# Mutations in a minibinder against UPF0225 protein E2I14_16750

The target is UPF0225 protein E2I14_16750.

Target sequence: MAKSNQALDCPCGTGKKFEQCCGVYLSGQELAPNALALMRSRYTAYVMEDQAYLQKTWHASTRPAVQLDQQESCKWLGLTIVAQQQDAQHGTVEFIAKYKVNGRAQRLHEKSNFVLEDGAWLYVDGVFPDQ

Starting minibinder: QNKKIKEYKKTIQKYAKGELSIKDVIKVFILFKSKDELKLFKKVAKEEMKKAPPEELAKYEFLEKVLNDAEKMGPFGYFYLLQN

In silico complex, binder last:
């Protein structure tokens, strides 16, 4: 199964295979080169429940401090990029992630903020987009 | 607004009594459509803590830590809390 997983489409929706897309970032082989790539890699990390990658790519000022002793998961159905903006040190990505709970599809909509620090893009925080 | 306050109060009271887990409370956050709902939830939790018997204070203190984390993240981060 491990080698067949290398042929799978990346969960982030670029159309590339995982090992040639977010897998390069999750493995630590490369750093995400921009905010959009980081956001896609973090979505893939949520799909694959890679907590270490999420923690590593979270800005220290906003990284959650609480540890819970129970885990729950959901099934992620896909990612849609709505908008993005970036300059040399800051970026935003607005996206919709679809997931399934109790057999029903649901939508998560966020506009996320990212910064470049010491050569690494980091997730800072996010907001609900205007409703 | 008053309906939300009543619902949040009930959820918080059940959590403090041990009838709901912290994960049950975090599942309420996933239903929020704005940060104002999270802020209101936190406000109600602070008010309920003032009325709480001493044996429930530790649960309120832990909930406050979880709410402080949730305030620093976007809604996608609530799923991190559930997965952890």
């Amino acid at each position: 199964m491990a080698k067949s997983n290398q042929a799978l489409d990346c969960p982030c929706g670029t159309g590339k295979k995982f090992e040639q897309c977010c897998g390069v970032y999750l493995s630590g082989q490369e750093l995400a080169p921009n905010a959009l790539a980081l956001m896609r890699s973090r979505y893939t990390a949520y799909v694959m429940e890679d907590q270490a990658y999420l923690q590593k790519t979270w800005h220290a000022s906003t990284r959650p401090a609480v540890q819970l002793d129970q885990q729950e998961s959901c099934k992620w159905l896909g990612l849609t990029i709505v908008a993005q903006q970036q300059d040399a040190q800051h970026g935003t990505v607005e996206f919709i992630a679809k997931y399934k709970v109790n057999g029903r599809a649901q939508r998560l909509h966020e506009k996320s903020n990212f910064v470049l620090e010491d050569g690494a893009w980091l997730y800072v925080d996010g907001v609900f987009p205007d409703q | 607004q008053n309906k939300k306050i009543k619902e949040y109060k009930k959820t918080i009271q059940k959590y403090a009594k041990g009838e709901l887990s912290i994960k049950d409370v975090i599942k309420v956050f996933i239903l929020f459509k704005s940060k104002d709902e999270l802020k209101l939830f936190k406000k109600v939790a602070k008010e309920e803590m003032k009325k709480a018997p001493p044996e429930e204070l530790a649960k309120y203190e832990f909930l406050e830590k979880v709410l402080n984390d949730a305030e620093k993240m976007g809604p996608f981060g609530y799923f991190y809390l559930l997965q952890n």

All structures and binding outcomes here are computed predictions, not measurements.

## L82W

The binder's Leu82 makes a backbone hydrogen bond with target Glu72. The prediction for L82W is that binding is flat, so the starting design stays. Tryptophan lies against target Glu72, Ser73, Cys74 and Val101, but the loss of binder Lys27's salt bridge to Glu72 may offset this packing.

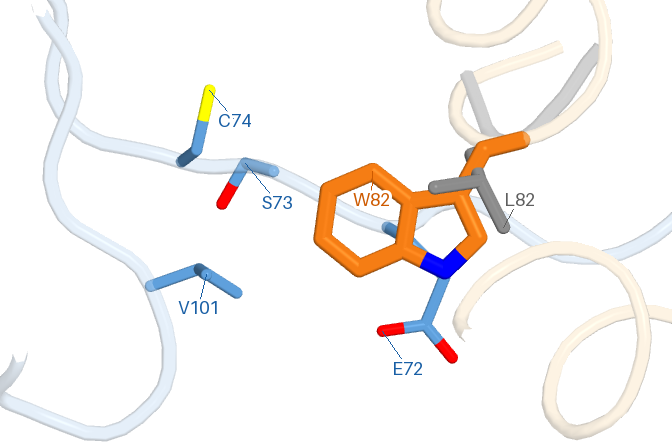
L82W beside target Glu72, Ser73, Cys74 and Val101, with the old side chain gray, the new one orange and target residues blue. Throughout, dashed lines are the polar contacts of just the one model drawn; some don't hold up in repeat predictions, and the text doesn't count them.

## L31E

The binder's Leu31, in helix 2, has no lasting contact with the target. With L31E, the starting design is predicted to be outperformed, and this variant becomes the best design so far. Glutamate makes no lasting contact either, so the contacts leave the gain unexplained.

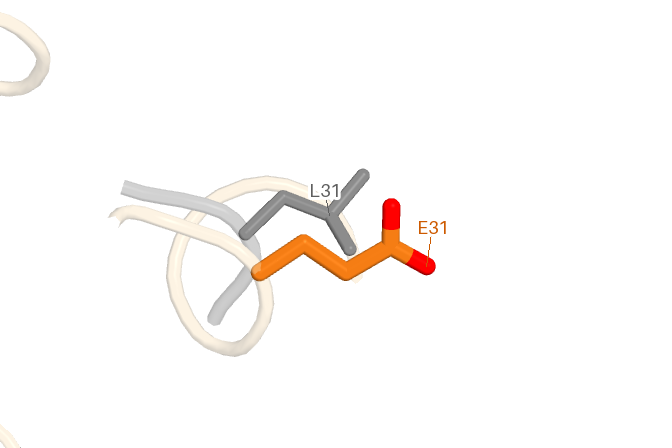
L31E, with no target residue near enough to draw.

## F32M

The binder's loop residue Phe32 only grazes target Phe128. The F32M variant's predicted binding is on par with the best design so far, and the mutation is not kept. Methionine makes the same glancing contact, suggesting that the ring is dispensable.

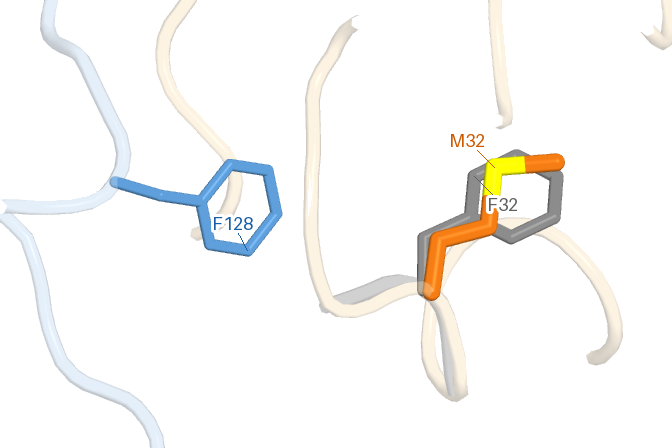
F32M near target Phe128.

## F76L

The binder's Phe76, in helix 5, nestles among target Tyr43, Tyr46, Trp76, Phe95 and Leu108. For F76L, computed binding is about level, and phenylalanine stays. Leucine loses Tyr43 but reaches the others and keeps a backbone hydrogen bond to target Glu110. This largely aromatic pocket apparently accepts an aliphatic occupant.

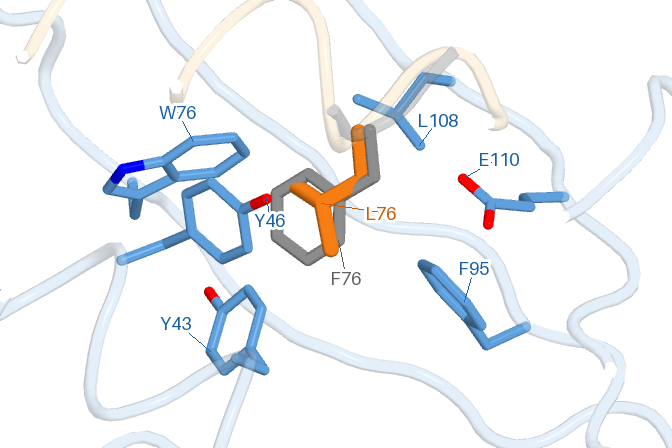
F76L among target Tyr43, Tyr46, Trp76, Phe95, Leu108 and Glu110.

## G74L

The binder's Gly74, just before helix 5, hydrogen-bonds through its backbone to target Tyr123. If G74L is made, the best design so far is expected to remain the better binder. Leucine meets target Glu110, Gly126, Val127 and Phe128, but the Tyr123 bond disappears and binder Pro75 loses its packing on Glu110. A side chain here probably crowds the turn.

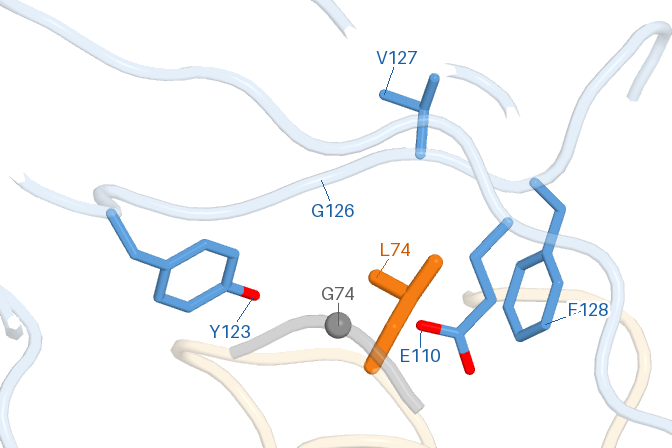
G74L beside target Glu110, Tyr123, Gly126, Val127 and Phe128.

## K35L

The binder's Lys35, in helix 3, rests against target Phe128. The K35L variant is predicted to bind about as well as the best design so far and is set aside. Leucine preserves the contact, so a hydrocarbon surface seems sufficient without the charge. A salt bridge also appears between binder Glu31 and target Arg104, with no evident net benefit.

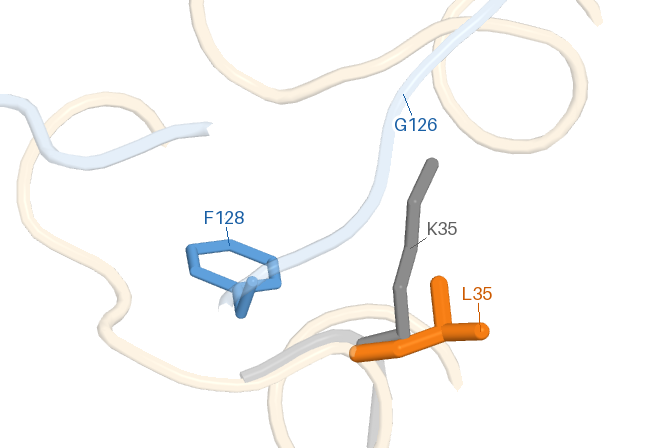
K35L near target Gly126 and Phe128.

## G74H

G74H replaces the binder glycine whose backbone bonds to target Tyr123. Here predicted binding is sharply down, and glycine stays. Histidine keeps that bond and adds hydrogen bonds to target Glu110 and the backbone of Val127 and Phe128. As with leucine, however, binder Pro75 comes off Glu110. Both results suggest that the turn needs glycine's small size or backbone freedom more than extra contacts.

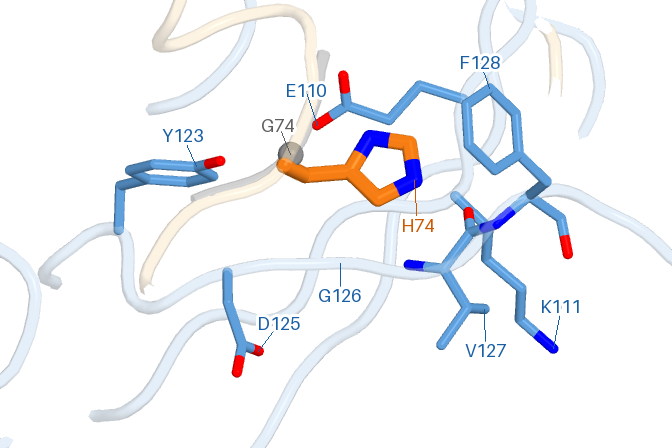
G74H beside target Glu110, Tyr123, Gly126, Val127 and Phe128.

## F32Y

F32Y adds a hydroxyl to the binder ring that skims target Phe128. With this mutation, the best design so far is predicted to keep its lead. Tyrosine's contact is just as marginal and does not explain the decline. Since methionine is tolerated, the position may prefer a nonpolar side chain.

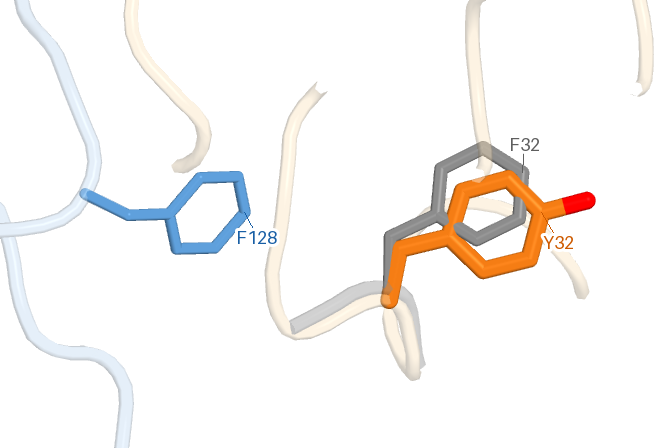
F32Y near target Phe128.

## Q83K

The binder's Gln83 hydrogen-bonds to the backbone of target Tyr46 and, through its own backbone, to target Gln51. The Q83K variant's modelled binding is weaker than that of the best design so far, so it is dropped. Lysine trades these bonds for a salt bridge with target Glu49, while binder Leu82 loses its backbone bond to target Glu72. The ion pair probably cannot replace the hydrogen bonds securing this end of the helix.

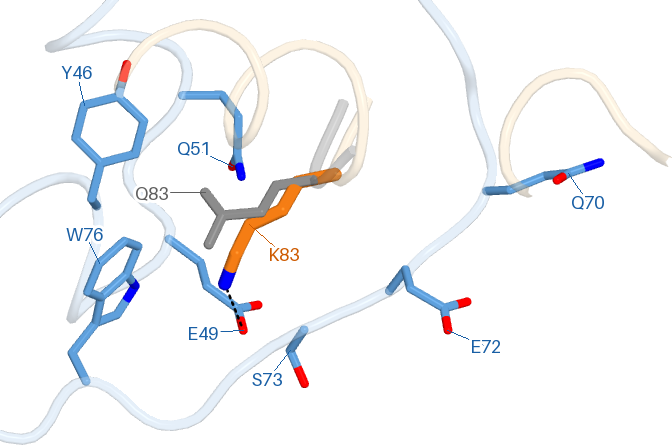
Q83K with target Tyr46, Glu49, Gln51 and Glu72.

## K27M

The binder's Lys27, in helix 2, forms a salt bridge with target Glu72. The call for K27M is that predicted binding is essentially unchanged, and lysine stays. Methionine leans on target Val101 instead, so a hydrophobic contact may roughly compensate for the ionic one.

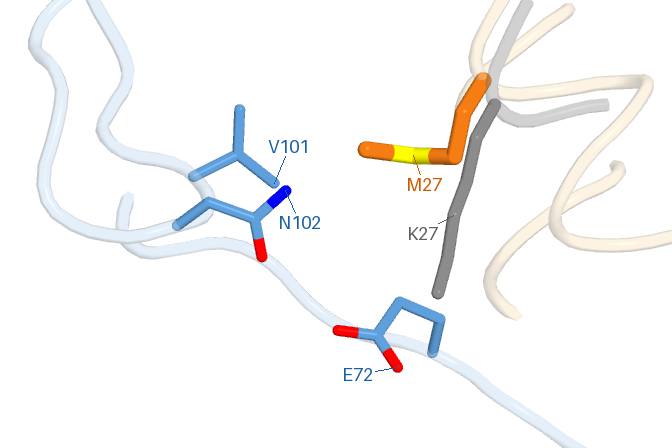
K27M near target Glu72, Val101 and Asn102.

## F79V

The binder's Phe79, in helix 5, contacts target Tyr46, Cys74, Trp76, Tyr99 and Leu108. If F79V goes ahead, the best design so far is expected to stay the stronger binder. Valine reaches only Trp76 and Tyr99, and its short, branched side chain likely leaves this hydrophobic site underfilled.

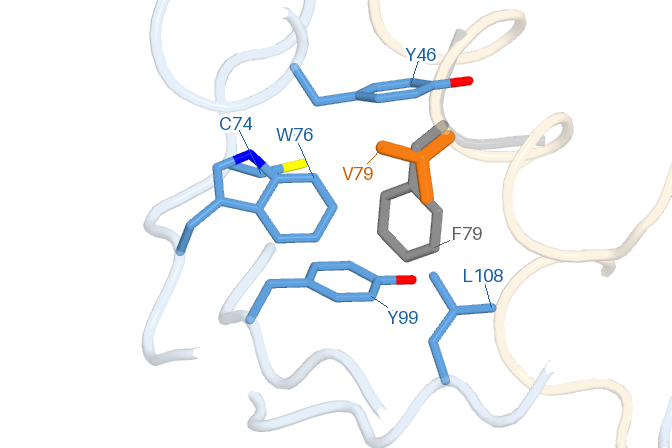
F79V among target Tyr46, Cys74, Trp76, Tyr99 and Leu108.

## M73A

The binder's Met73, at the end of helix 4, lies against target Trp58 and Pro64. The M73A variant's predicted binding is stronger than that of the best design so far, and the mutation is carried forward alongside L31E. Alanine retains Trp58 and gains a backbone hydrogen bond to target Tyr123. Binder Ile30 now meets target Val101, though binder Lys35 and Lys72 lose contacts. Removing bulk may let the binder settle more favorably.

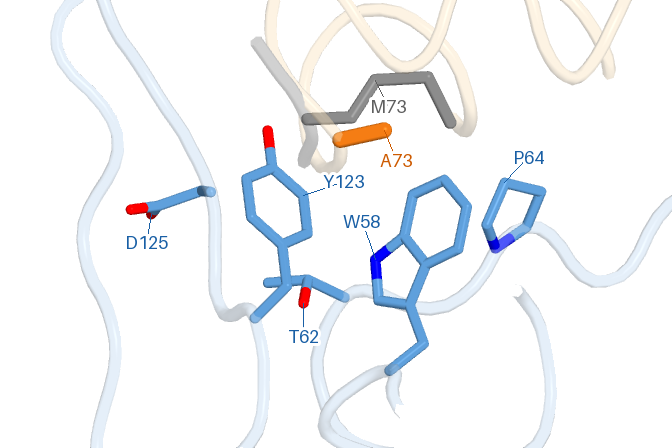
M73A near target Trp58, Thr62, Pro64, Tyr123 and Asp125.

## F76M

F76M replaces the binder ring held among target Tyr43, Tyr46, Trp76, Phe95 and Leu108. Computed binding is flat relative to L31E+M73A, which remains the best design so far. Like leucine, methionine misses Tyr43 but touches the rest, reinforcing the inference that hydrophobic filling matters more here than aromaticity.

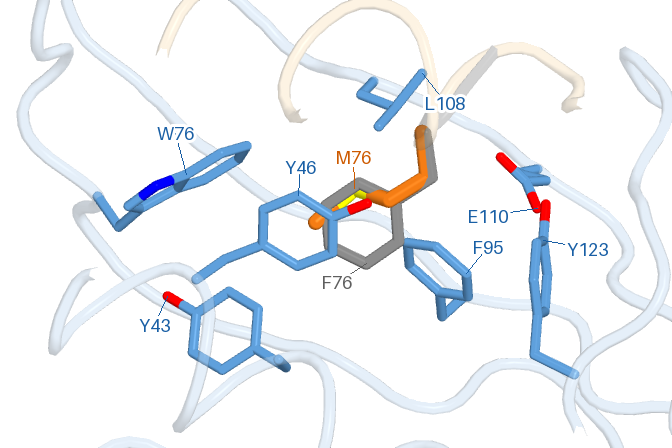
M76 of the F76M variant among target Tyr43, Tyr46, Trp76, Phe95, Leu108 and Glu110.

## I30V

The binder's Ile30, in helix 2, touches target Val101. With I30V, the best design so far is predicted to be matched, and isoleucine stays. Valine gives up that packing while its backbone bonds to target Tyr99, and binder Lys33 gains a hydrogen bond to target Gln106. These changes may balance out.

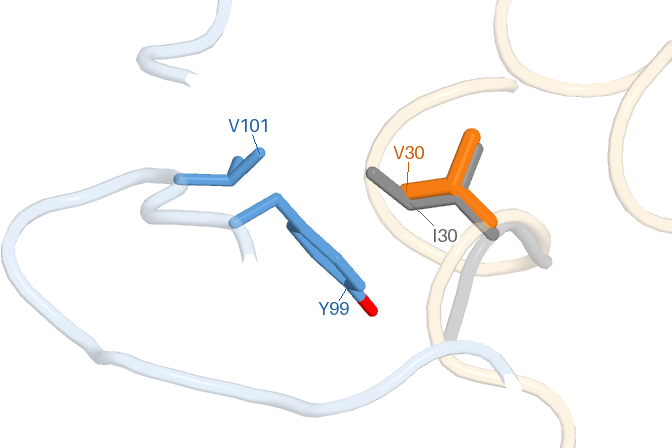
I30V near target Tyr99 and Val101.

## Y80S

The binder's Tyr80, in helix 5, spans target Tyr46, Gln51, Leu54, Gln55, Trp58 and Pro64, and hydrogen-bonds to Gln55. The Y80S variant is predicted to bind more weakly than the best design so far and is not kept. Serine touches only Tyr46 and Trp58. Although it has a hydroxyl, it apparently lacks the reach to cover this surface or bond to Gln55.

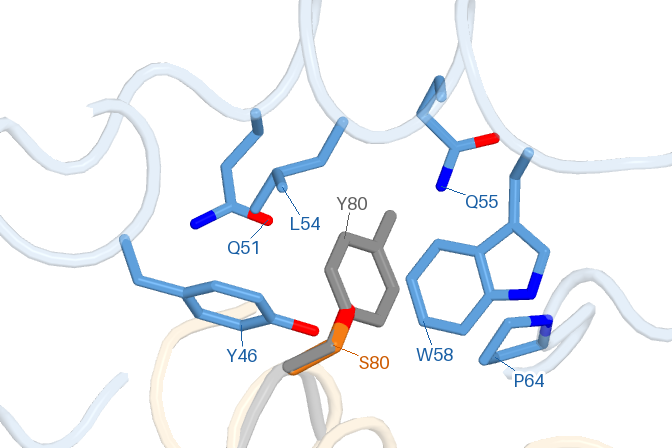
Y80S among target Tyr46, Gln51, Leu54, Gln55, Trp58 and Pro64.

## V66E

The binder's Val66, in helix 4, sits against the target's own Val66. For V66E, predicted binding falls steeply, and valine stays. Glutamate exchanges that packing for a hydrogen bond to target Gln67, while binder Lys23 loses its hold on target Leu68 and Gln70. A charge on this nonpolar patch probably unsettles the binder's fit along the target loop.

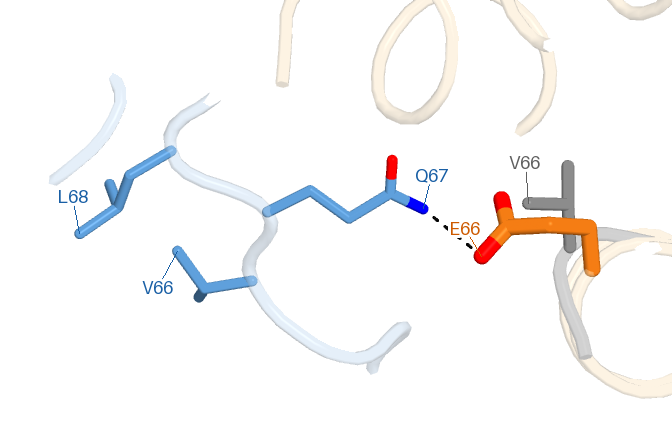
V66E beside target Val66, Gln67 and Leu68.

## The resulting design

The best design overall is L31E+M73A. It is predicted to bind far better than the start, and its interface is modelled with confidence. In this structure binder Glu31 forms a salt bridge with target Arg104, a possible benefit that was not apparent when the mutation was introduced.

Final sequence: QNKKIKEYKKTIQKYAKGELSIKDVIKVFIEFKSKDELKLFKKVAKEEMKKAPPEELAKYEFLEKVLNDAEKAGPFGYFYLLQN

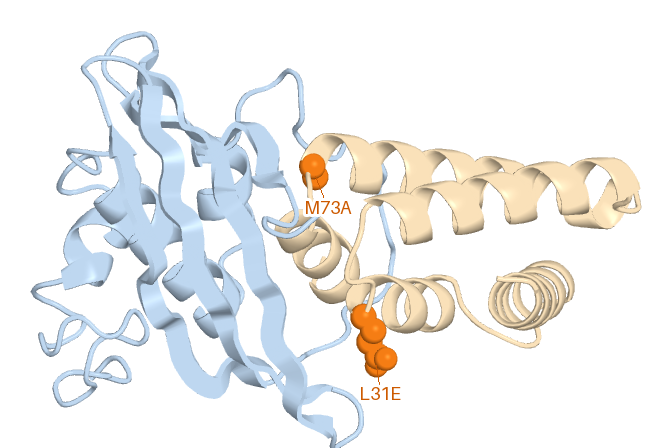
The final complex, with the target pale blue, the binder pale orange and side chains that differ from the start as orange spheres.

## What the target wants from a binder

The predictions favor an interface centered on binder helix 5. Position 76 suits a sizable hydrophobe, whether phenylalanine, leucine or methionine. Phe79 and Tyr80 do better than small replacements, probably because they cover the target's Trp76 and Trp58 regions. Gln83 is preferred to lysine near target Tyr46.

Leading into that helix, the models favor small residues, Ala73 and Gly74, and a nonpolar binder Val66 against target Val66. Glutamate is preferred to leucine at binder position 31, while positions 27, 30, 35 and 82 tolerate the replacements tried.

The predictions argue most strongly against histidine at binder position 74 and glutamate at 66. They also disfavor leucine at 74, tyrosine at 32 and shrinking 79 or 80. Added contacts alone are a poor guide to predicted binding, especially where they displace existing ones.